The target is a bacterial L,D-transpeptidase catalytic domain, possibly one part of a longer protein. Enzymes of this family crosslink the peptidoglycan of the bacterial cell wall.

Target sequence: MTLDLATWLLVEIETQQLRYFEQLEETSRFPVSTSWRGAGCRNGTFCTPLGWHRVVKKIGDGCKPGTIFSGRVAGAVASSLKSDADDDLITSRILWLDGLQPGYNRGGEVDSRSRYIYIHGTTQEHLIGRAESHGCIRMRNDHVIELFDQTKVDVPVYISQHALH

The binder is a small helical protein of 89 residues. Two of its helices, called helix 1 and helix 2 here, lie against the target.

Starting binder sequence: MMSGEERRRRRELAELTERQLSVMFSLYELIERLVREGRGLSPEHAAELKRALAEYFERMFERALRGPPGADEELEEEMDRILEALRRR

Folding the sequences together gives this model.
Amino acid sequence: MTLDLATWLLVEIETQQLRYFEQLEETSRFPVSTSWRGAGCRNGTFCTPLGWHRVVKKIGDGCKPGTIFSGRVAGAVASSLKSDADDDLITSRILWLDGLQPGYNRGGEVDSRSRYIYIHGTTQEHLIGRAESHGCIRMRNDHVIELFDQTKVDVPVYISQHALH
Amino acid sequence: MMSGEERRRRRELAELTERQLSVMFSLYELIERLVREGRGLSPEHAAELKRALAEYFERMFERALRGPPGADEELEEEMDRILEALRRR
């Protein structure tokens, strides 16, 4: 596994932003929606985990925008991206995260991968910018497709409680 | 079963990492500003400083993956060299 910081992602819970970096230069940013319960690495808390992660798997390459995923399997295309339903459907693309810091977000009771923490599209695009998820990092469908197309497996992702400046 | 002490340690380590990243972003921004404002920093020197800062970031990242975040003499020395070079303008 070769990990470097030629490109990497910063997710800021405080600001609900995902920032795309090449080394220390930010080249783009996207609003996100992280957990309404805030930050936390423990399994079962429905919090968004902190610290260094990597994209361990990319799912949805070539799928139409709005394609719904169940159990990481592509299905029908969503009829609306402004759904008022209580369901938080996973759409368009999935970037599955694996924790990189043993005892912090990797292994045992604090394992981001086995919690199925994703960066993904949503049928609730109107909630993007507010902390309304159940642990995952949600994005507008056009934004997650753009992100997916420019990121590789193993790209590092740092999830921060506070804005970094 | 994580103890209260372990939870406190994890919080403190996370805050340390965020502080380190903030310092690096601040230094990067300072370098950009000095070049933009024509304040004694050539584009060539700025590129050299940015490369050094990027290498420091890479090492910080590698250290974080090997275990709990914490002090590292080599990283501290490298940061000191970057800060010294920046003071020379």
């Amino acid at each position: 596994m070769t990990l470097d910081l030629a490109t990497w992602l910063l997710v800021e819970i405080e600001t609900q932003q995902l920032r795309y970096f090449e080394q220390l230069e930010e080249t783009s940013r996207f609003p996100v929606s992280t957990s309404w319960r805030g930050a936390g690495c423990r399994n079962g808390t429905f919090c968004t985990p902190l610290g260094w992660h990597r994209v361990v798997k990319k799912i949805g390459d070539g799928c139409k925008p709005g394609t719904i995923f169940s159990g990481r399997v592509a299905g029908a295309v969503a009829s609306s991206l402004k759904s008022d339903a209580d369901d938080d459907l996973i759409t368009s693309r999935i970037l599955w995260l694996d924790g990189l810091q043993p005892g912090y977000n990797r292994g045992g009771e604090v394992d981001s991968r086995s919690r199925y923490i994703y960066i993904h599209g949503t049928t609730q695009e109107h909630l993007i910018g507010r902390a309304e998820s159940h642990g995952c990092i949600r994005m507008r469908n056009d934004h997650v497709i753009e992100l997916f197309d420019q990121t590789k497996v193993d790209v590092p992702v740092y999830i921060s409680q506070h804005a970094l400046h | 079963m994580m103890s209260g002490e372990e939870r406190r340690r994890r919080r403190e380590l996370a805050e340390l990492t965020e502080r380190q990243l903030s310092v690096m972003f601040s230094l990067y921004e300072l370098i950009e500003r000095l070049v933009r404002e024509g304040r004694g920093l050539s584009p060539e020197h700025a590129a050299e400083l940015k490369r050094a800062l990027a290498e420091y970031f890479e090492r910080m990242f590698e250290r974080a993956l090997r275990g709990p975040p914490g002090a590292d003499e080599e990283l501290e020395e490298e940061m000191d060299r970057i800060l010294e070079a920046l003071r020379r303008r």

The site is a mostly greasy surface with polar edges. Its middle is built from the target's L5, W8, F21, L24 and W52. To one side lie Y158, S160, Q161, H162, L164 and H165, a mixed patch with exposed backbone. To the other are L3, L100 and P156, and a loop running through P102, G103 and Y104 borders the site.

In the starting design, helix 1 placed R10 by the G103 loop, E18 among the polar groups, and F25 and Y28 over the greasy middle. Helix 2 added F57, E58 and F61. The structures and the binding effects below are all computed; plausible as they are, none has been measured.

Each variant was compared with the incumbent, the best design up to that moment.

### Trial 1: S26T

This variant replaced S26, on helix 1, with threonine. Predicted binding was unchanged, and the starting design remained the incumbent. S26 had only grazed the target's H165, and T26 made no lasting contact at all. The two side chains are both small and hydroxyl-bearing, so a small effect at the rim of the interface is unsurprising.

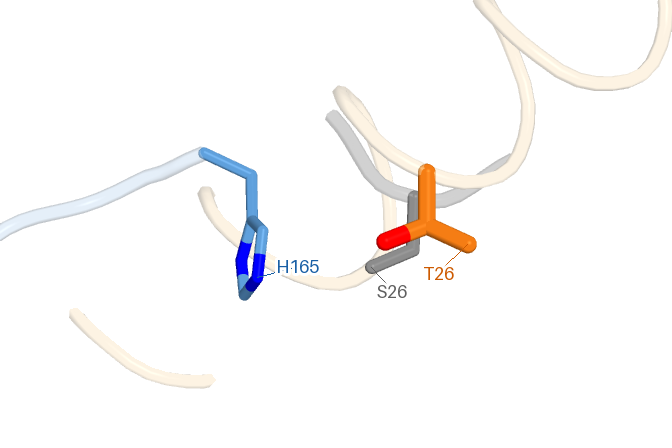
S26T on the binder, near the target's H165; the old side chain is gray, the new one orange and the target blue. Each close-up shows one of several predicted models, with close polar atoms joined by dashes; only those that persist from model to model count as bonds in the text.

### Trial 2: R7I

Here R7, near the start of helix 1, became isoleucine. The variant scored level with the incumbent in the prediction, so nothing was carried forward. R7 had no steady partner on the target, and I7 only brushed R42. Nearby, the binder's M2 came to rest on G103, the side chain of R10 moved its hydrogen bond from the backbone of G103 to that of P102, and Y28 lost its contact with the target's E25. These small shifts appear to have balanced out.

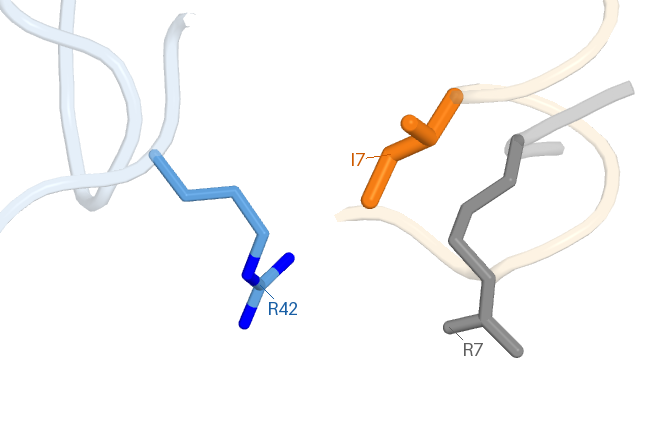
R7I on the binder, with the target's R42.

### Trial 3: P69Q

P69 sits in a loop of the binder, and this variant made it glutamine. Predicted binding did not change, and the incumbent stayed in place. Neither side chain had a steady contact with the target, which probably explains the flat result.

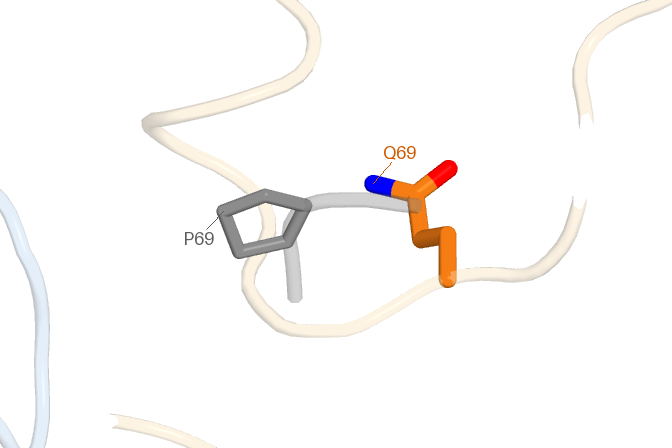
P69Q on the binder, with the old binder laid onto the new pose; no target residue is close enough to be drawn.

### Trial 4: E18L and S22A

Two helix 1 residues changed together: E18 to leucine and S22 to alanine. The pair was predicted to bind far worse, and the incumbent was kept. E18 had been among the busiest residues in the interface. Its side chain hydrogen-bonded to S160 and to the backbone of Q161, while also touching Y158, H162 and L164. S22 only skimmed L164 and H165. The model found no reliable placement for the variant, so there are no new contacts to read. Leucine cannot form E18's side-chain hydrogen bonds, a likely part of the loss, but this trial alone cannot divide the blame.

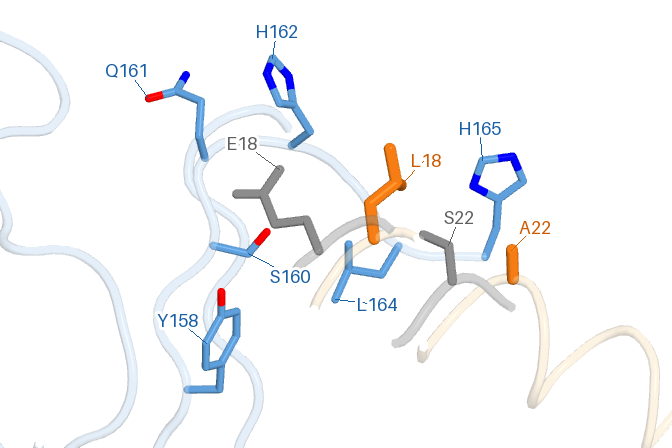
E18L and S22A on the binder, laid onto the earlier design's pose, with the target's Y158, S160, Q161, H162, L164 and H165.

### Trial 5: F25Y and F57Y

Two phenylalanines became tyrosines, F25 on helix 1 and F57 on helix 2. Predicted binding was greatly reduced, leaving the incumbent as it was. F25 had touched W8, L10, F21, L24, L164 and H165 on the target, and F57 had covered L5, W8, L24 and W52. Again the variant had no trustworthy pose. Each replacement brings a polar hydroxyl to a largely greasy surface, which may be the trouble, though the pair does not show which one mattered more.

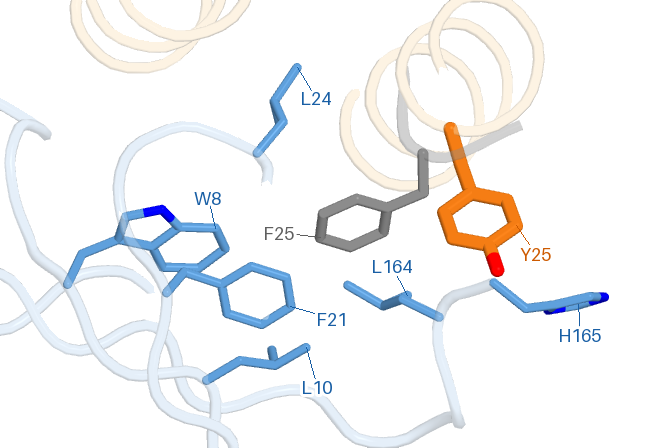
F25Y on the binder, laid onto the earlier design's pose, with the target's W8, L10, F21, L24, L164 and H165.

### Trial 6: R7Q

R7 was replaced again, this time with glutamine. The prediction put the variant level with the incumbent, which was retained. Q7 grazed R42, where R7 had held nothing steadily. Arginine, isoleucine and glutamine differ greatly in charge and polarity, so the chemistry of this position seems to matter little when it makes no firm contact.

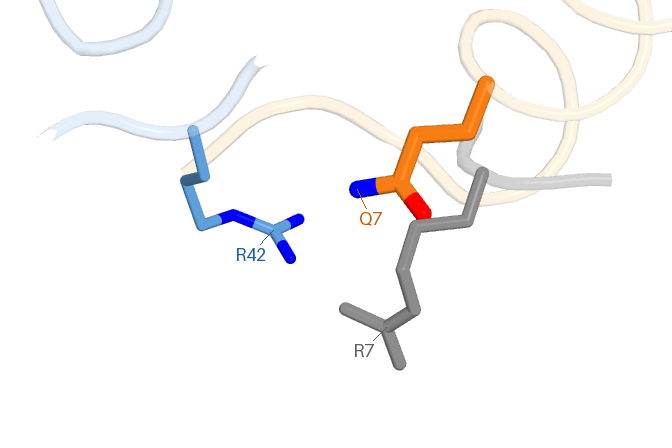
R7Q on the binder, with the target's R42.

### Trial 7: E58S

E58, on helix 2, became serine. Predicted binding was unchanged and the incumbent stood. The contacts did shrink: E58 had lain against D4 and L5, with its side chain hydrogen-bonded to the backbone of L5, whereas S58 just skimmed L5. One possible reason for the small cost is that E58 and the target's D4 are both negatively charged, which would offset some of the benefit of that hydrogen bond.

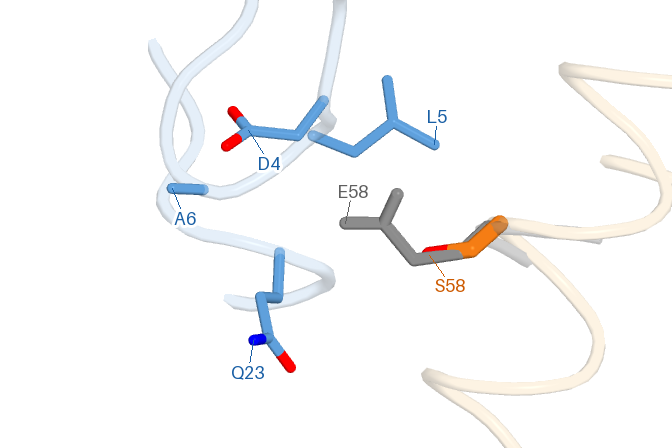
E58S on the binder, with the target's D4, L5, A6 and Q23.

### Trial 8: F25W

This variant put tryptophan at F25. It came out behind in the prediction, a plain drop, and was not carried forward. The binder also settled differently: W25 met the target's M1, L100 and P102 in place of the greasy middle that F25 had covered. Tryptophan is bulkier than phenylalanine, and the original arrangement may not have had room for it.

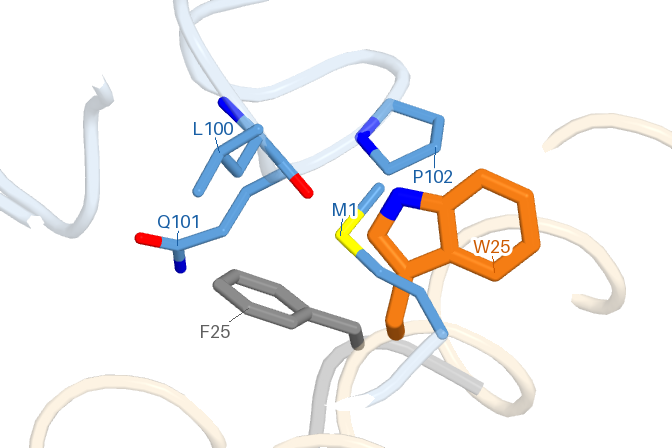
F25W on the binder, with the old binder laid onto the new pose and the target's M1, L100, Q101 and P102.

### Trial 9: F57Y

F57 alone was changed to tyrosine. The variant scored far below the incumbent in the prediction, so the phenylalanine stayed. F57 had covered L5, W8, L24 and W52; Y57 kept only a faint touch on L5. The binder's L21 and M24 gained contact with W8, but E18 lost its hydrogen bond to the backbone of Q161, F25 lost L24, and F61 lost L100. The added hydroxyl is probably unwelcome against so greasy a surface. This result also shows that F57Y by itself is enough to account for a large predicted loss like that of the earlier double variant.

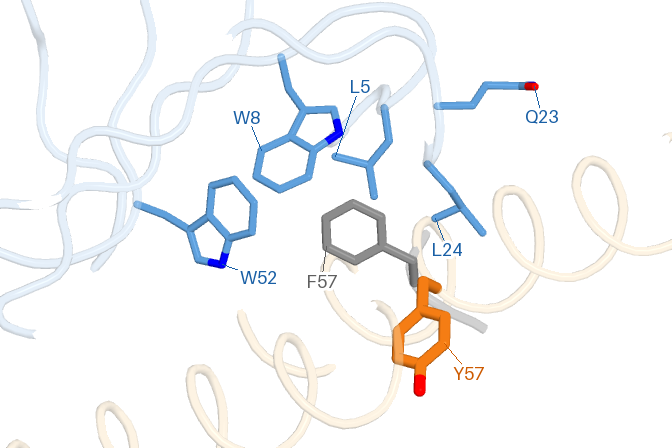
F57Y on the binder, with the target's L5, W8, Q23, L24 and W52.

### Trial 10: A14V and F25Y

On helix 1, A14 became valine and F25 became tyrosine. Together they were predicted to bind far worse, and the incumbent was unchanged. A14 had rested against Y104, while F25 sat over the greasy middle. No dependable pose emerged, so the contacts cannot say whether the bulkier valine, the more polar tyrosine or both were responsible.

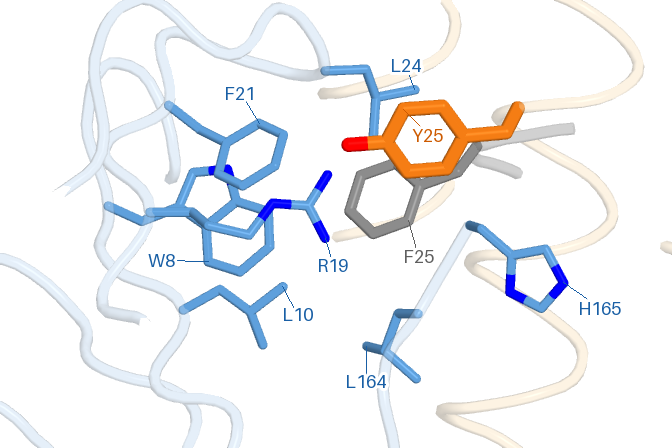
F25Y on the binder, laid onto the earlier design's pose, with the target's W8, L10, R19, F21, L24, L164 and H165.

### Trial 11: S22A

S22A was now tried by itself. Predicted binding held steady, and the incumbent remained. A22 still grazed L164 but no longer H165, while R10 shifted from G103 and Y104 to P102, and M2 came to rest on G103. Set beside the earlier pair, this points to E18L as the main source of that large predicted loss.

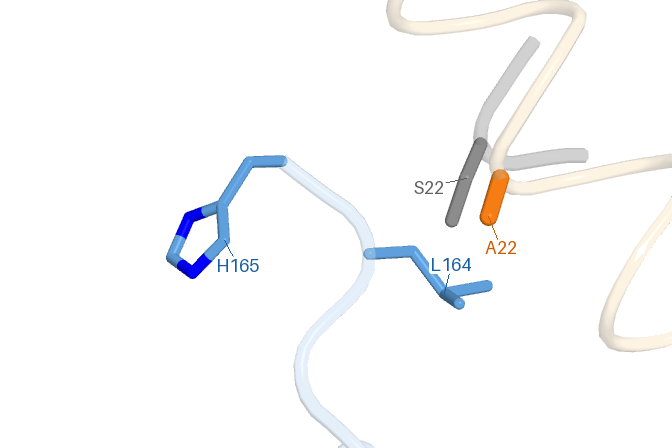
S22A on the binder, with the target's L164 and H165.

### Trial 12: A54P

A54, within helix 2, was replaced with proline. The variant was predicted to bind far worse, so the alanine was kept. On contacts alone this looks odd, because A54 had only grazed Q23 and P54 pressed against L5, Q23 and L24. Elsewhere, however, R10 lost its hydrogen bond to the backbone of G103 and its contact with Y104, and T17 moved from Y158 to W52. Proline tends to disrupt a helix, which may have cost more than the added contacts gave.

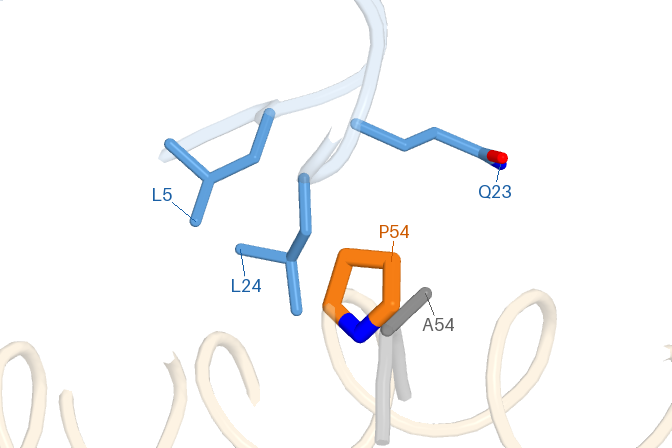
A54P on the binder, with the target's L5, Q23 and L24.

### Trial 13: A54P and F57A

The same proline returned alongside F57A, both on helix 2. Predicted binding fell far below the incumbent's, and neither replacement was kept. Alanine is too small to cover L5, W8, L24 and W52 as F57 had. Still, A54P was already expected to hurt badly alone, and the pair had no reliable pose, so the share due to F57A is unknown.

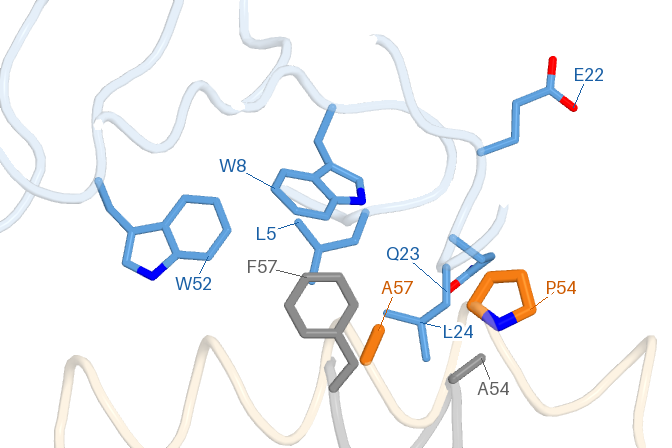
F57A and A54P on the binder, laid onto the earlier design's pose, with the target's L5, W8, E22, Q23, L24 and W52.

### Trial 14: F25E and F57M

F25 became glutamate and F57 became methionine. The prediction was far worse than for the incumbent, which stayed. No convincing pose was found here either. A negative charge at position 25 would sit poorly against W8, F21 and L24, a likely contributor, but the effect of F57M cannot be separated from it.

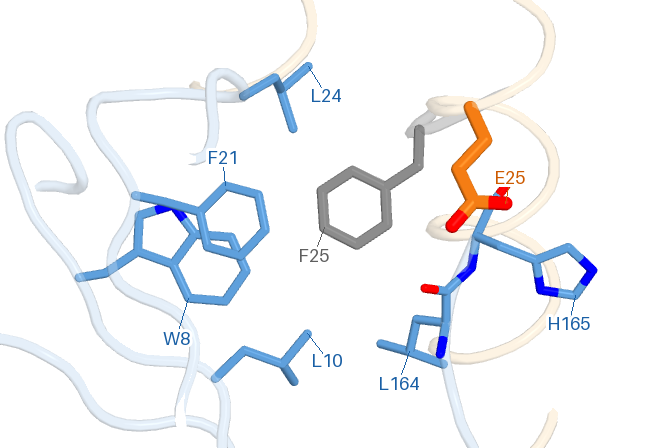
F25E on the binder, laid onto the earlier design's pose, with the target's W8, L10, F21, L24, L164 and H165.

### Trial 15: F25I

Isoleucine took the place of F25. This variant was predicted to bind better, by a clear margin, and became the new incumbent. The contacts do not readily explain it: I25 touched only F21 and L164, fewer residues than F25 had, and E58 lost its hydrogen bond to the backbone of L5. In return, S22 rested on L164 and its side chain hydrogen-bonded to the backbone of H165. Isoleucine is at least still greasy, in keeping with its surroundings, and less bulky than the aromatic residues tried here.

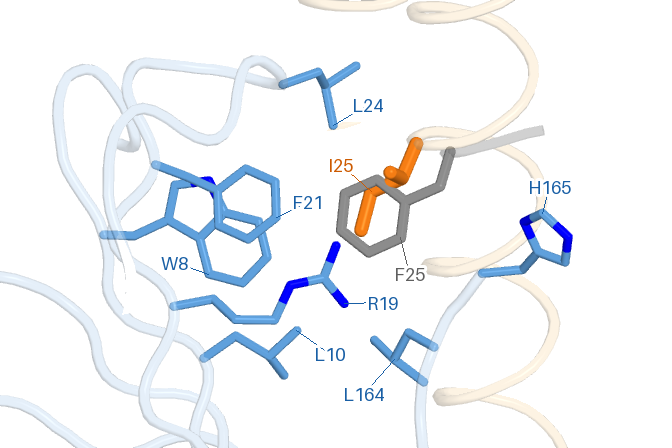
F25I on the binder, with the target's W8, L10, R19, F21, L24, L164 and H165.

### Trial 16: R10Y

With I25 in place, R10 on helix 1 was changed to tyrosine. Predicted binding was unchanged, so the F25I design remained the incumbent. R10 had hydrogen-bonded through its side chain to the backbone of G103. Y10 did the same with the backbone of P102 and lay against G103 and Y104, while I25 lost its contact with L164. One set of loop contacts seems to have stood in for another.

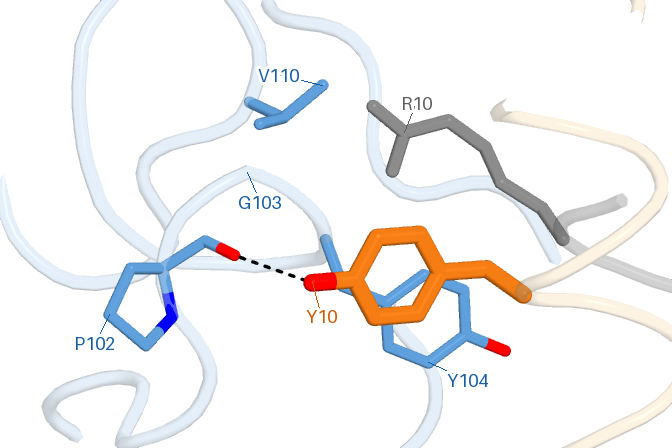
R10Y on the binder, with the target's P102, G103, Y104 and V110.

### Trial 17: R7E and Y28W

Two helix 1 residues changed in the F25I design: R7 to glutamate and Y28 to tryptophan. The pair came out clearly ahead in the prediction and became the incumbent. Y28 had touched L24 and E25 on the target; W28 kept both and added Q23. E7, like R7, had no steady contact, though M2 now rested on R42. Tryptophan's larger aromatic surface is a reasonable explanation, but the two replacements were never tested apart.

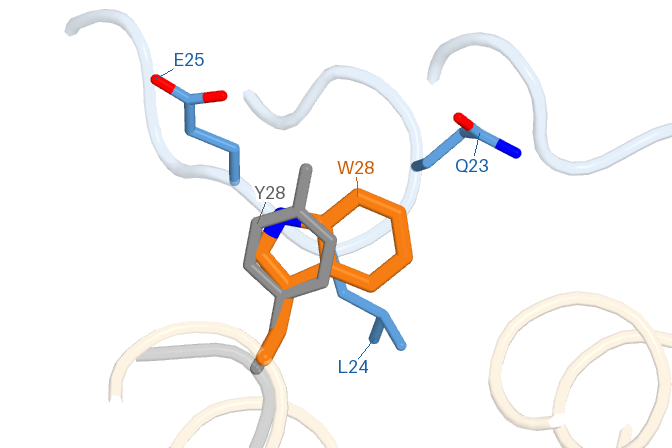
Y28W on the binder, with the target's Q23, L24 and E25.

### The final design

The best design overall carries F25I, R7E and Y28W, and its predicted binding is far better than the starting design's.

Final binder sequence: MMSGEEERRRRELAELTERQLSVMISLWELIERLVREGRGLSPEHAAELKRALAEYFERMFERALRGPPGADEELEEEMDRILEALRRR

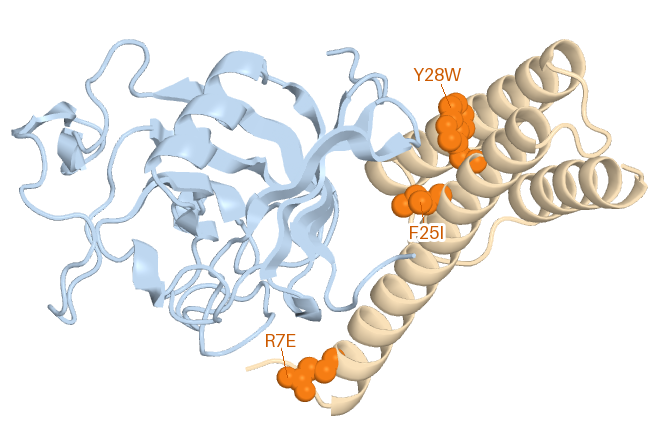
The whole final complex, with the target pale blue, the binder pale orange and the side chains that differ from the start shown as orange spheres.

### What this target wants from a binder

The predictions favor a greasy core with a polar anchor beside it. Position 57 needs a phenylalanine to cover the target's L5, W8, L24 and W52; tyrosine there was heavily penalized by itself, while alanine and methionine were tried only in losing pairs. Position 25 favors a mid-sized greasy side chain. Isoleucine was best, tryptophan was worse, and tyrosine and glutamate appeared only in pairs that did badly.

Position 18 should probably stay glutamate, which in the final model hydrogen-bonds through its side chain to S160, H162 and the backbone of Q161 and H162. Position 28 seems to suit a broad aromatic against Q23, L24 and E25, though the evidence for tryptophan comes with R7E attached. F61, which lies against L3, L5, W52, L100 and P156 in the final model, was never varied, so its importance is only suggested by its contacts.

Other positions look forgiving. Arginine and tyrosine were predicted to serve equally well at position 10, and single changes at 7, 22, 26, 58 and 69 made no predicted difference. What to avoid is proline at position 54 in helix 2, and, more tentatively, polar or charged groups placed against the greasy middle.